Designing a nanobody against a polyketide cyclase/dehydrase

How does a protein grip a surface that is mostly oily but also bears a positive charge? This site on a polyketide cyclase/dehydrase presents Leu80 and Phe86 on strands, Leu117 and Leu121 in helical structure, and Val82, Leu85, Leu113, Leu114 and the charged Arg57 in loops. The binder is a nanobody, numbered sequentially rather than by an antibody scheme. All structures and binding effects here are computed, not measured.

Target sequence: MKEIYTEIEINAPAGAVWSMLTDFDRFPQWNPFMKRFSGNLQEGAKLEIFINPPNSRGMTIKPEILEYEPGKKLRWLGVLGVRRLFDGEHSWTTEEINEDKTLFIQKEVFTGLLVPLGSGLLKNTATGFEMMNQALKEETEKEQ

Starting binder: EVQLVESGGGLVQAGGSLRLSCVASGINVEDDILAWYRQPPGNERDWVATINKDTLKYADSVKGRFTVSRDNAKNTLYLQMNSLEPEDTATYYCWDLYTNIWGQGTLVTVSS

Modelled complex:
């Protein structure tokens, strides 16, 4: 089991951050990590995400939503190959610090037989999280 | 465009051998993590083997009987299957971890 955990403080209300996170049609314009993202936000629904961190060809995944709390949390399960070989539980969480400041947390827990072989993929994913977090901060703050 | 094309499947007698090929385009088999899976009739896909540079891993059910190798000049992944048993009957797929792309599969039938 391996984990990637990132956080960033965004100088904007939690609602503004969440609105930017869920305006998926705009992702190709600002998101350097998830360059396309679509799907209905409902537990059990399938998403479609094109993940393309730097130094990577990118991949399309069709994860299943495990948890959706509107305005607060989205968590999903991505499966590469078949279950239990390379699974990623990915989450976005927004936490209000105050009326004008929000903590955004992006986390993924990797499990499966092949995870020890995928250290390069994990490194690229971690870099992608940091780039996305910074881009989200910049895009959201610019619109405040 | 990334493509994986499996070949070499067919009908073989129990105890026999067969070599499967997976020709890749759009990726380099040398640089990627590649795997063989199989789907027995009426069942889910099962992992068979993985190759990552110098590291080979095998499912317990095939260890000692199956060997994964690759030919980087031909950009091809191989699965050498020896001592085949009827339980090895399945459609065999190759798969690339970094792109999550599957081939279309090749059918292996092992008769008793």
């Amino acid at each position: 089991m391996k984990e990637i955990y990132t956080e960033i403080e965004i100088n904007a209300p939690a609602g503004a951050v969440w609105s930017m996170l869920t305006d998926f049609d705009r992702f190709p314009q600002w998101n350097p990590f998830m360059k396309r993202f679509s799907g209905n936000l409902q537990e059990g629904a399938k998403l479609e995400i094109f993940i393309n961190p730097p130094n990577s060809r990118g991949m399309t995944i069709k994860p299943e939503i495990l948890e959706y709390e509107p305005g607060k949390k989205l968590r999903w399960l991505g499966v590469l190959g078949v279950r239990r070989l390379f699974d990623g539980e990915h989450s976005w969480t927004t936490e209000e610090i105050n009326e004008d400041k929000t903590l955004f947390i992006q986390k993924e827990v990797f499990t499966g037989l092949l995870v020890p072989l995928g250290s390069g993929l994990l490194k690229n994913t971690a870099t992608g999280f940091e780039m996305m977090n910074q881009a989200l901060k910049e895009e959201t703050e610019k619109e405040q | 465009e990334v493509q994986l094309v499996e070949s070499g499947g067919g009908l073989v007698q129990a105890g026999g051998s067969l070599r499967l090929s997976c020709v890749a385009s759009g990726i380099n088999v040398e640089d990627d993590i590649l795997a063989w899976y199989r789907q027995p009739p009426g069942n889910e896909r099962d992992w068979v083997a993985t190759i990552n540079k110098d590291t080979l891993k095998y499912a317990d059910s095939v260890k000692g009987r199956f060997t994964v190798s690759r030919d980087n000049a031909k950009n091809t992944l191989y699965l050498q299957m020896n001592s085949l048993e009827p339980e090895d009957t399945a459609t065999y797929y190759c798969w690339d971890l970094y792109t999550n792309i599957w081939g279309q599969g090749t059918l292996v039938t092992v008769s008793s």

The starting binder is the first working design, and each step mutates the working design and is compared with it.

Does mutating tryptophan 95 to serine, in CDR3, reduce the binder's affinity?

Result: Yes, predicted affinity falls. Trp95 rests against target Leu80 and Gly81, whereas the serine variant has no reliably modelled complex. Serine may be too small to replace the ring.

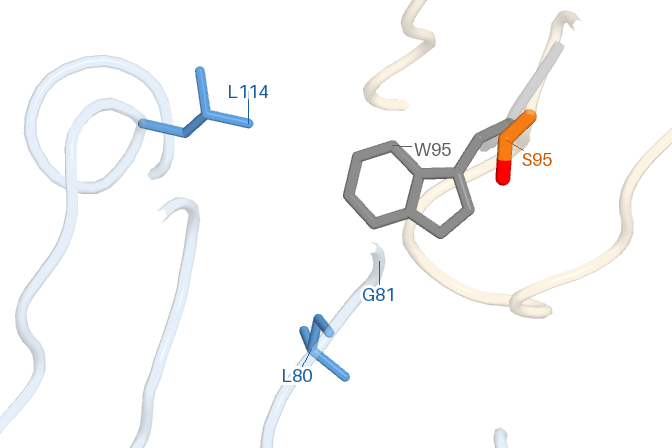
Tryptophan 95 to serine near target Leu80, Gly81 and Leu114, with the old side chain gray, the new one orange and target residues blue. Dashes in these pictures mark polar contacts in a single prediction; only those that persist from model to model count as bonds in the text.

How would asparagine 28 to serine, in CDR1, change the interaction?

Result: It likely wouldn't change it, by prediction. Neither residue makes lasting contact with the target, so little seems at stake. Asn28 stays.

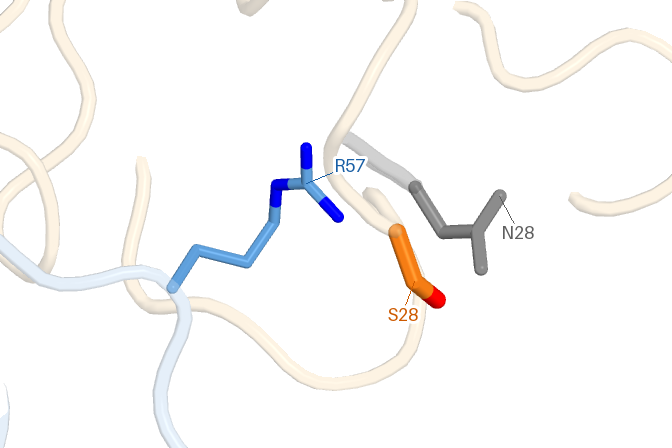
Asparagine 28 to serine, with target Arg57.

What happens when the binder carries both isoleucine 27 to aspartate, in CDR1, and asparagine 52 to histidine, in CDR2?

Result: Predicted binding improves, and both mutations join the working design. Ile27 only grazes target Arg57, while the negatively charged Asp27 lies against it and forms a salt bridge. His52, like the asparagine, just brushes target Leu117. Binder Tyr37 gains contact with target Gly81, while hydrogen bonds from the binder's Gly26 backbone to Arg57 and its Asn100 to the Gly81 backbone disappear. Charge pairing is a plausible explanation, but neither mutation is tested alone.

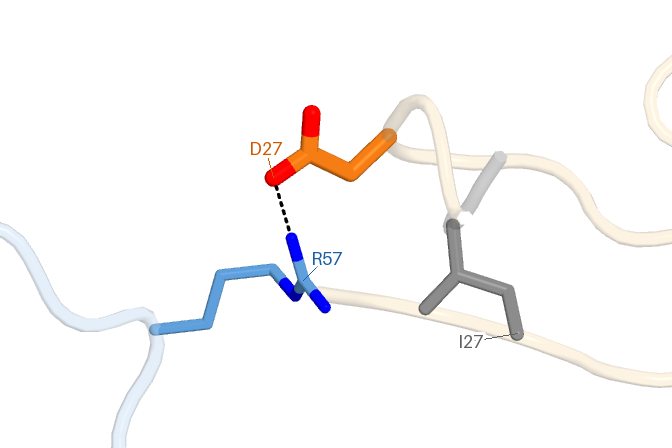
Isoleucine 27 to aspartate, with target Arg57.

How does binding shift, if at all, with tyrosine 98 to phenylalanine plus asparagine 100 to isoleucine, both in CDR3?

Result: It shifts sharply downward in the prediction, leaving no dependable complex. Tyr98 skims target Arg57, Gly58, Met59, Gly120 and Leu121. Asn100 now sits against target Met59 and Leu80 and hydrogen-bonds to the Thr60 backbone. An isoleucine side chain cannot make that bond, which may matter, though either mutation could be responsible.

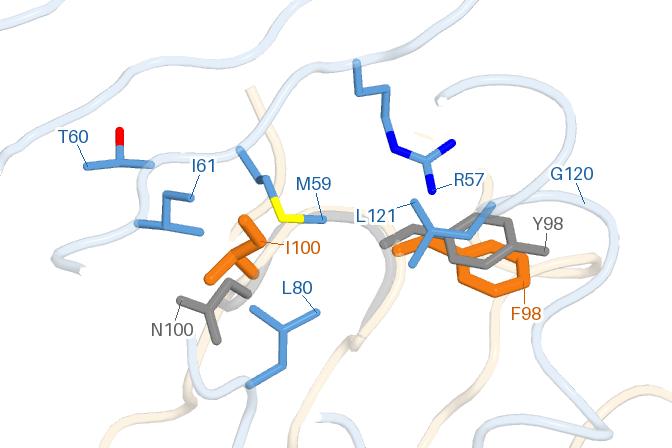
Tyrosine 98 to phenylalanine and asparagine 100 to isoleucine, laid onto the earlier pose near target Arg57, Met59, Thr60, Leu80 and Leu121.

Is aspartate 27 to tyrosine, together with leucine 97 to aspartate in CDR3, an upgrade or a downgrade?

Result: A large predicted downgrade, with no convincing bound arrangement. Tyrosine cannot keep the salt bridge to target Arg57, and aspartate puts a charge where Leu97 meets the target's hydrophobic Leu80 and Phe86. Either could be costly.

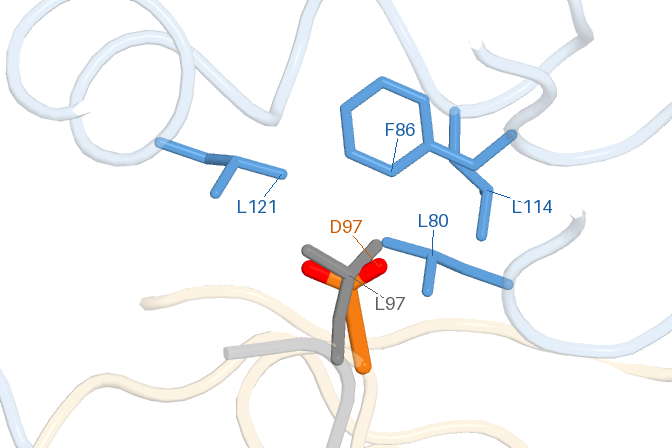
Leucine 97 to aspartate, with target Leu80, Phe86, Leu114 and Leu121.

Is the asparagine 28 to tyrosine variant a stronger binder?

Result: No, it is predicted to bind about as well. In the working design, the backbone of Asn28 hydrogen-bonds to target Arg57. Tyr28 only brushes that arginine, and binder Asp27 loses its salt bridge, suggesting that neither bond is essential. Asn28 stays.

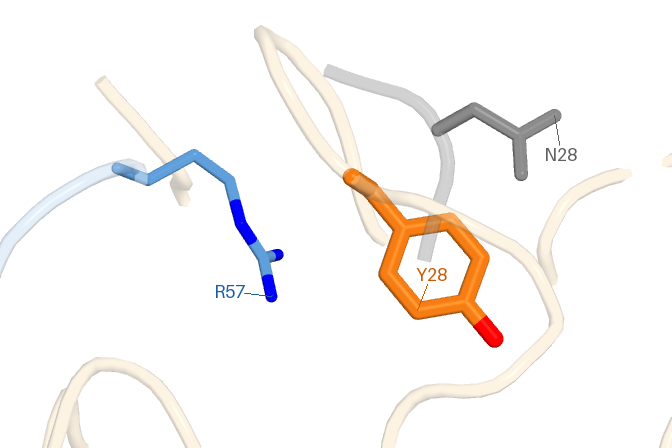
Asparagine 28 to tyrosine, with target Arg57.

Does tryptophan 95 to serine reduce affinity now that the binder carries Asp27 and His52?

Result: Yes, predicted affinity drops steeply. Trp95 still covers target Leu80 and Gly81, and serine again yields no trustworthy complex, perhaps because it leaves a gap there.

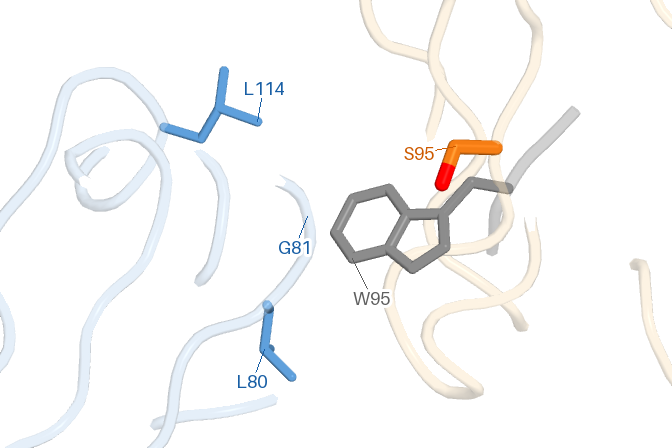
Tryptophan 95 to serine, with target Leu80, Gly81 and Leu114.

How would lysine 57 to glutamine, in the binder's CDR2, change the interaction?

Result: It would weaken it, according to the prediction. Lys57 lies against target Leu117, while glutamine only skims Leu114 and Leu117. Lysine's long hydrocarbon stem probably covers a leucine better than a shorter chain ending in an amide.

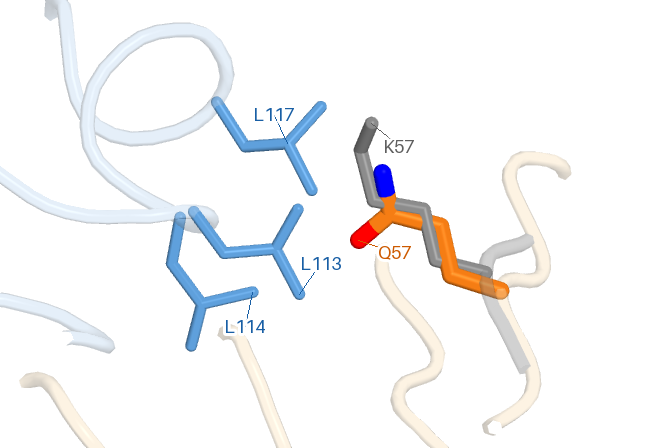
Binder lysine 57 to glutamine, with target Leu113, Leu114 and Leu117.

What happens when the binder carries threonine 50 to arginine, in CDR2?

Result: Predicted binding deteriorates badly, and no credible complex emerges. The compact Thr50 nestles against target Leu114, where arginine probably brings too much length and an unpartnered charge.

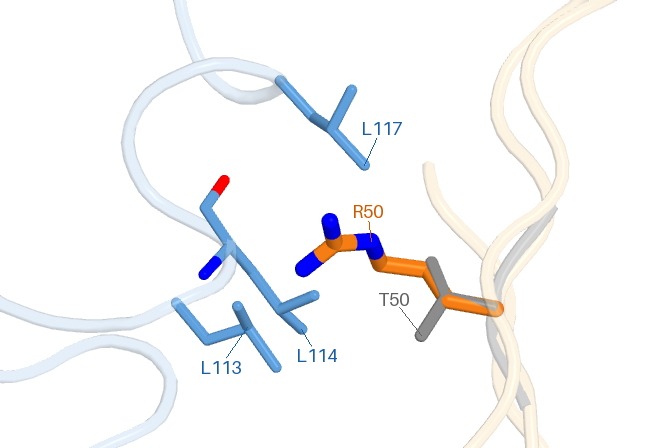
Threonine 50 to arginine, laid onto the earlier pose near target Leu113, Leu114 and Leu117.

How does binding shift with tyrosine 98 to asparagine?

Result: Predicted binding shifts strongly upward, and Asn98 enters the working design. Tyrosine reaches loosely from target Arg57 to Leu121, whereas asparagine settles against Leu121. The smaller side chain may let CDR3 seat more snugly.

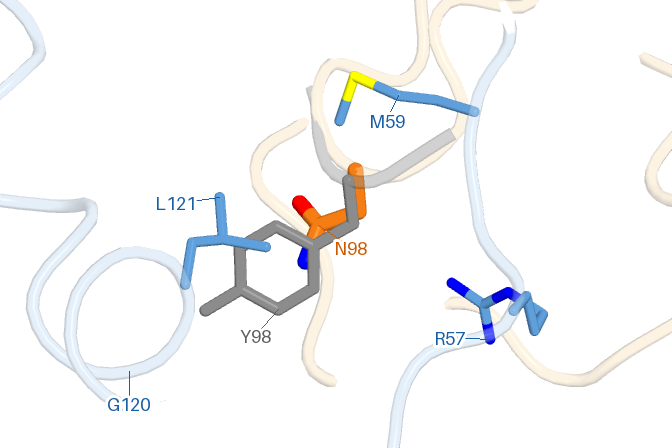
Tyrosine 98 to asparagine, with target Arg57, Met59, Gly120 and Leu121.

Is threonine 99 to histidine, in CDR3, an upgrade or a downgrade?

Result: A severe predicted downgrade. Thr99 leans on target Arg57, but the histidine variant finds no reliable placement. Its ring may be too bulky beside the arginine.

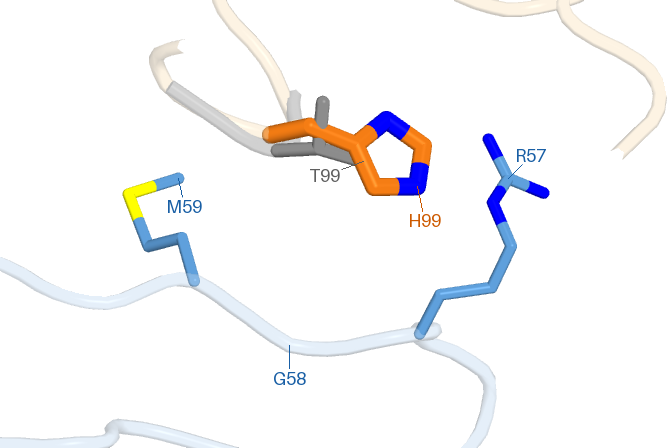
Threonine 99 to histidine, with target Arg57, Gly58 and Met59.

Is the asparagine 28 to valine variant a stronger binder?

Result: No, predicted binding is about the same. The Asn28 backbone hydrogen bond to target Arg57 gives way to a glancing contact, and binder Asp27 trades its salt bridge for a backbone hydrogen bond to that arginine. These contacts appear interchangeable. Asn28 stays.

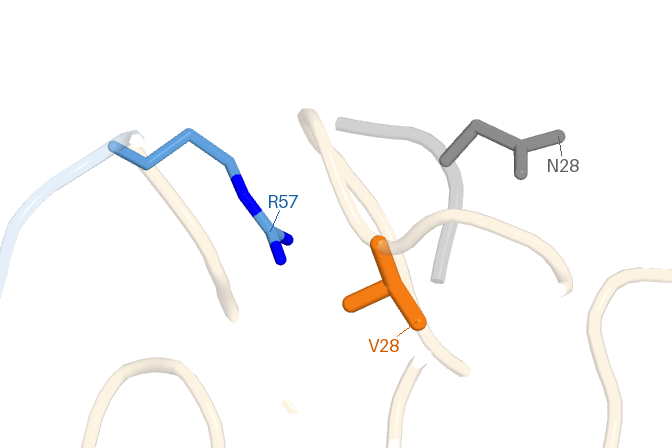
Asparagine 28 to valine, with target Arg57.

Does tryptophan 95 to histidine reduce the binder's affinity?

Result: No, it greatly raises predicted affinity, and His95 is carried forward. Where tryptophan presses on target Leu80 and Gly81, histidine merely grazes Gly81, and binder Asp27 loses its salt bridge to target Arg57. The contacts do not explain the gain. Given the serine results, a medium-sized ring may fill the space without crowding it.

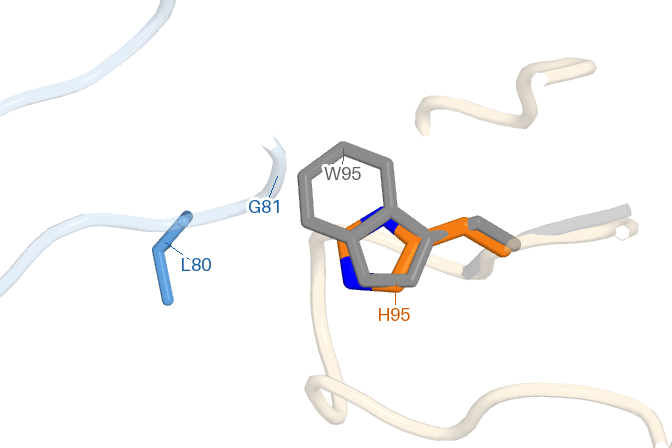
Tryptophan 95 to histidine, with target Leu80 and Gly81.

How would leucine 97 to lysine change the interaction?

Result: It would greatly weaken the predicted interaction, leaving no well-defined complex. Leu97 gives target Leu80 and Phe86 a nonpolar partner. Together with the earlier variant containing Asp97, this suggests that the patch disfavors charge of either sign.

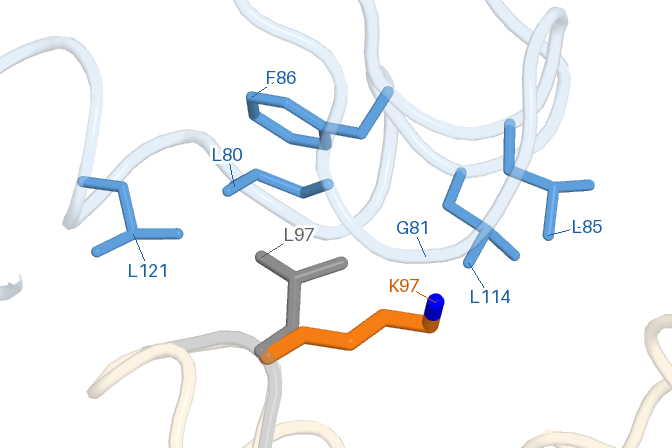
Leucine 97 to lysine, laid onto the earlier pose near target Leu80, Leu85, Phe86, Leu114 and Leu121.

What happens when the binder carries threonine 50 to lysine?

Result: Predicted binding deteriorates sharply. Threonine's contact with target Leu114 gives way to an uncertain placement of the whole binder. Lysine, like arginine, is long and positive, so size and charge remain equally plausible causes.

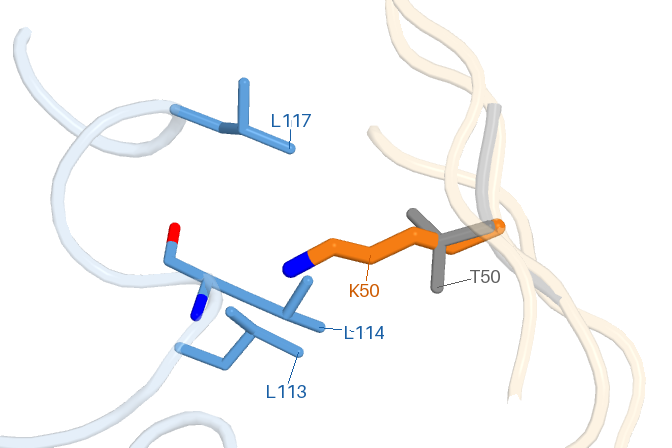
Threonine 50 to lysine, laid onto the earlier pose near target Leu113, Leu114 and Leu117.

How does binding shift with isoleucine 33 to phenylalanine, in CDR1?

Result: It is predicted to shift downward. Both side chains rest on target Leu117. Binder Asp27 regains its salt bridge to target Arg57 and binder His52 hydrogen-bonds to the Leu117 backbone, but binder Asn98 loses its hold on target Leu121. The larger ring may nudge the binder out of a better fit.

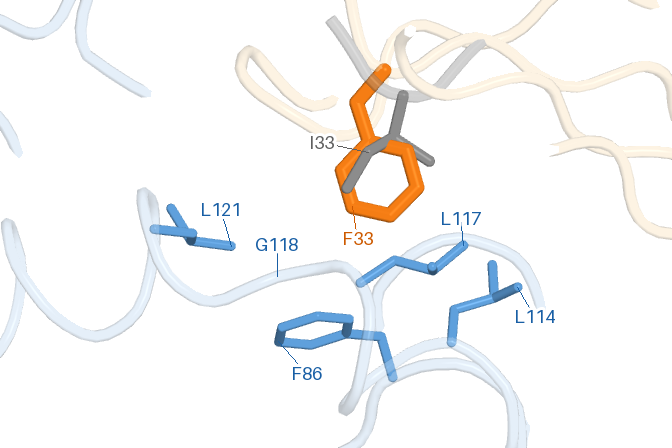
Isoleucine 33 to phenylalanine, with target Phe86, Leu114, Leu117, Gly118 and Leu121.

Is aspartate 32 to tryptophan, in CDR1, an upgrade or a downgrade?

Result: A major predicted downgrade. Asp32 forms a salt bridge with target Arg57, while tryptophan lies against it without offering an opposite charge. Binder Asn98 also leaves target Leu121, so both lost charge pairing and disturbed packing may contribute.

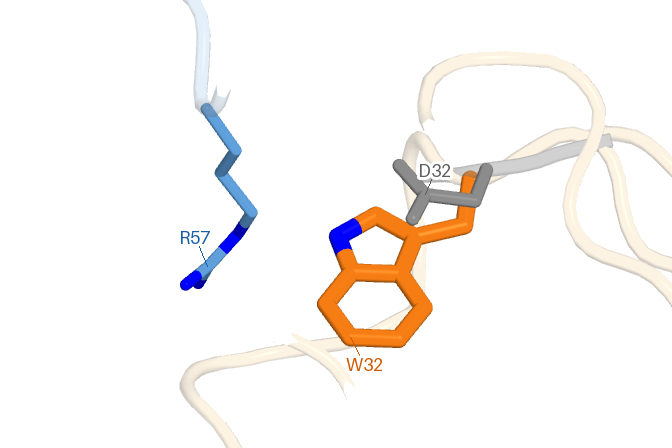
Aspartate 32 to tryptophan, with target Arg57.

The best design overall carries Asp27, His52, His95 and Asn98. It is predicted to bind far better than the starting nanobody, with a confidently modelled interface.

Final binder: EVQLVESGGGLVQAGGSLRLSCVASGDNVEDDILAWYRQPPGNERDWVATIHKDTLKYADSVKGRFTVSRDNAKNTLYLQMNSLEPEDTATYYCHDLNTNIWGQGTLVTVSS

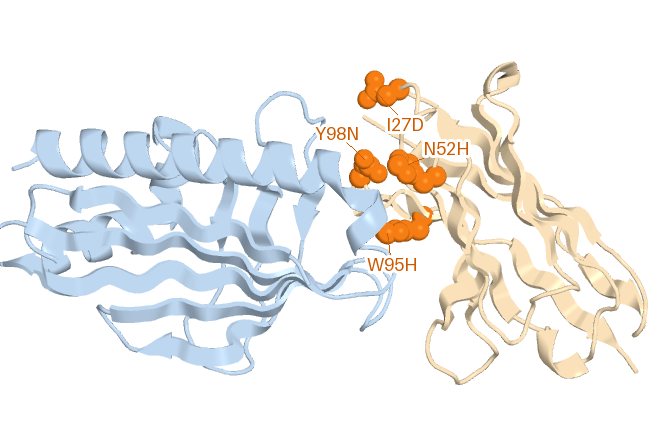
The whole final complex, with the target pale blue, the binder pale orange and side chains that differ from the start as orange spheres.

For this target, the predictions favor close, uncrowded packing on the hydrophobic surface: binder Leu97 on target Leu80 and Phe86, compact Thr50 on Leu114, and Ile33 and the long Lys57, joined by Thr55, on Leu117. The binder's framework aromatics, never varied here, complete the cover, with Tyr37 on target Gly81, Val82 and Leu85, Trp47 on Leu85 and Leu113, and Trp102 on Gly81.

Around target Arg57, they favor an acidic binder residue at 32 and a small threonine at 99. Binder Asp27 also touches this arginine, though its salt bridge appears dispensable, and position 28 tolerates varied side chains. In CDR3, they favor histidine at 95 and asparagine at 98, against target Leu121, over the larger starting aromatics, with Asn100 retained to hydrogen-bond to the target's Thr60 backbone. They disfavor charge at binder position 97, long positive side chains at 50, serine at 95, glutamine at 57, and bulky rings at 32, 33 and 99.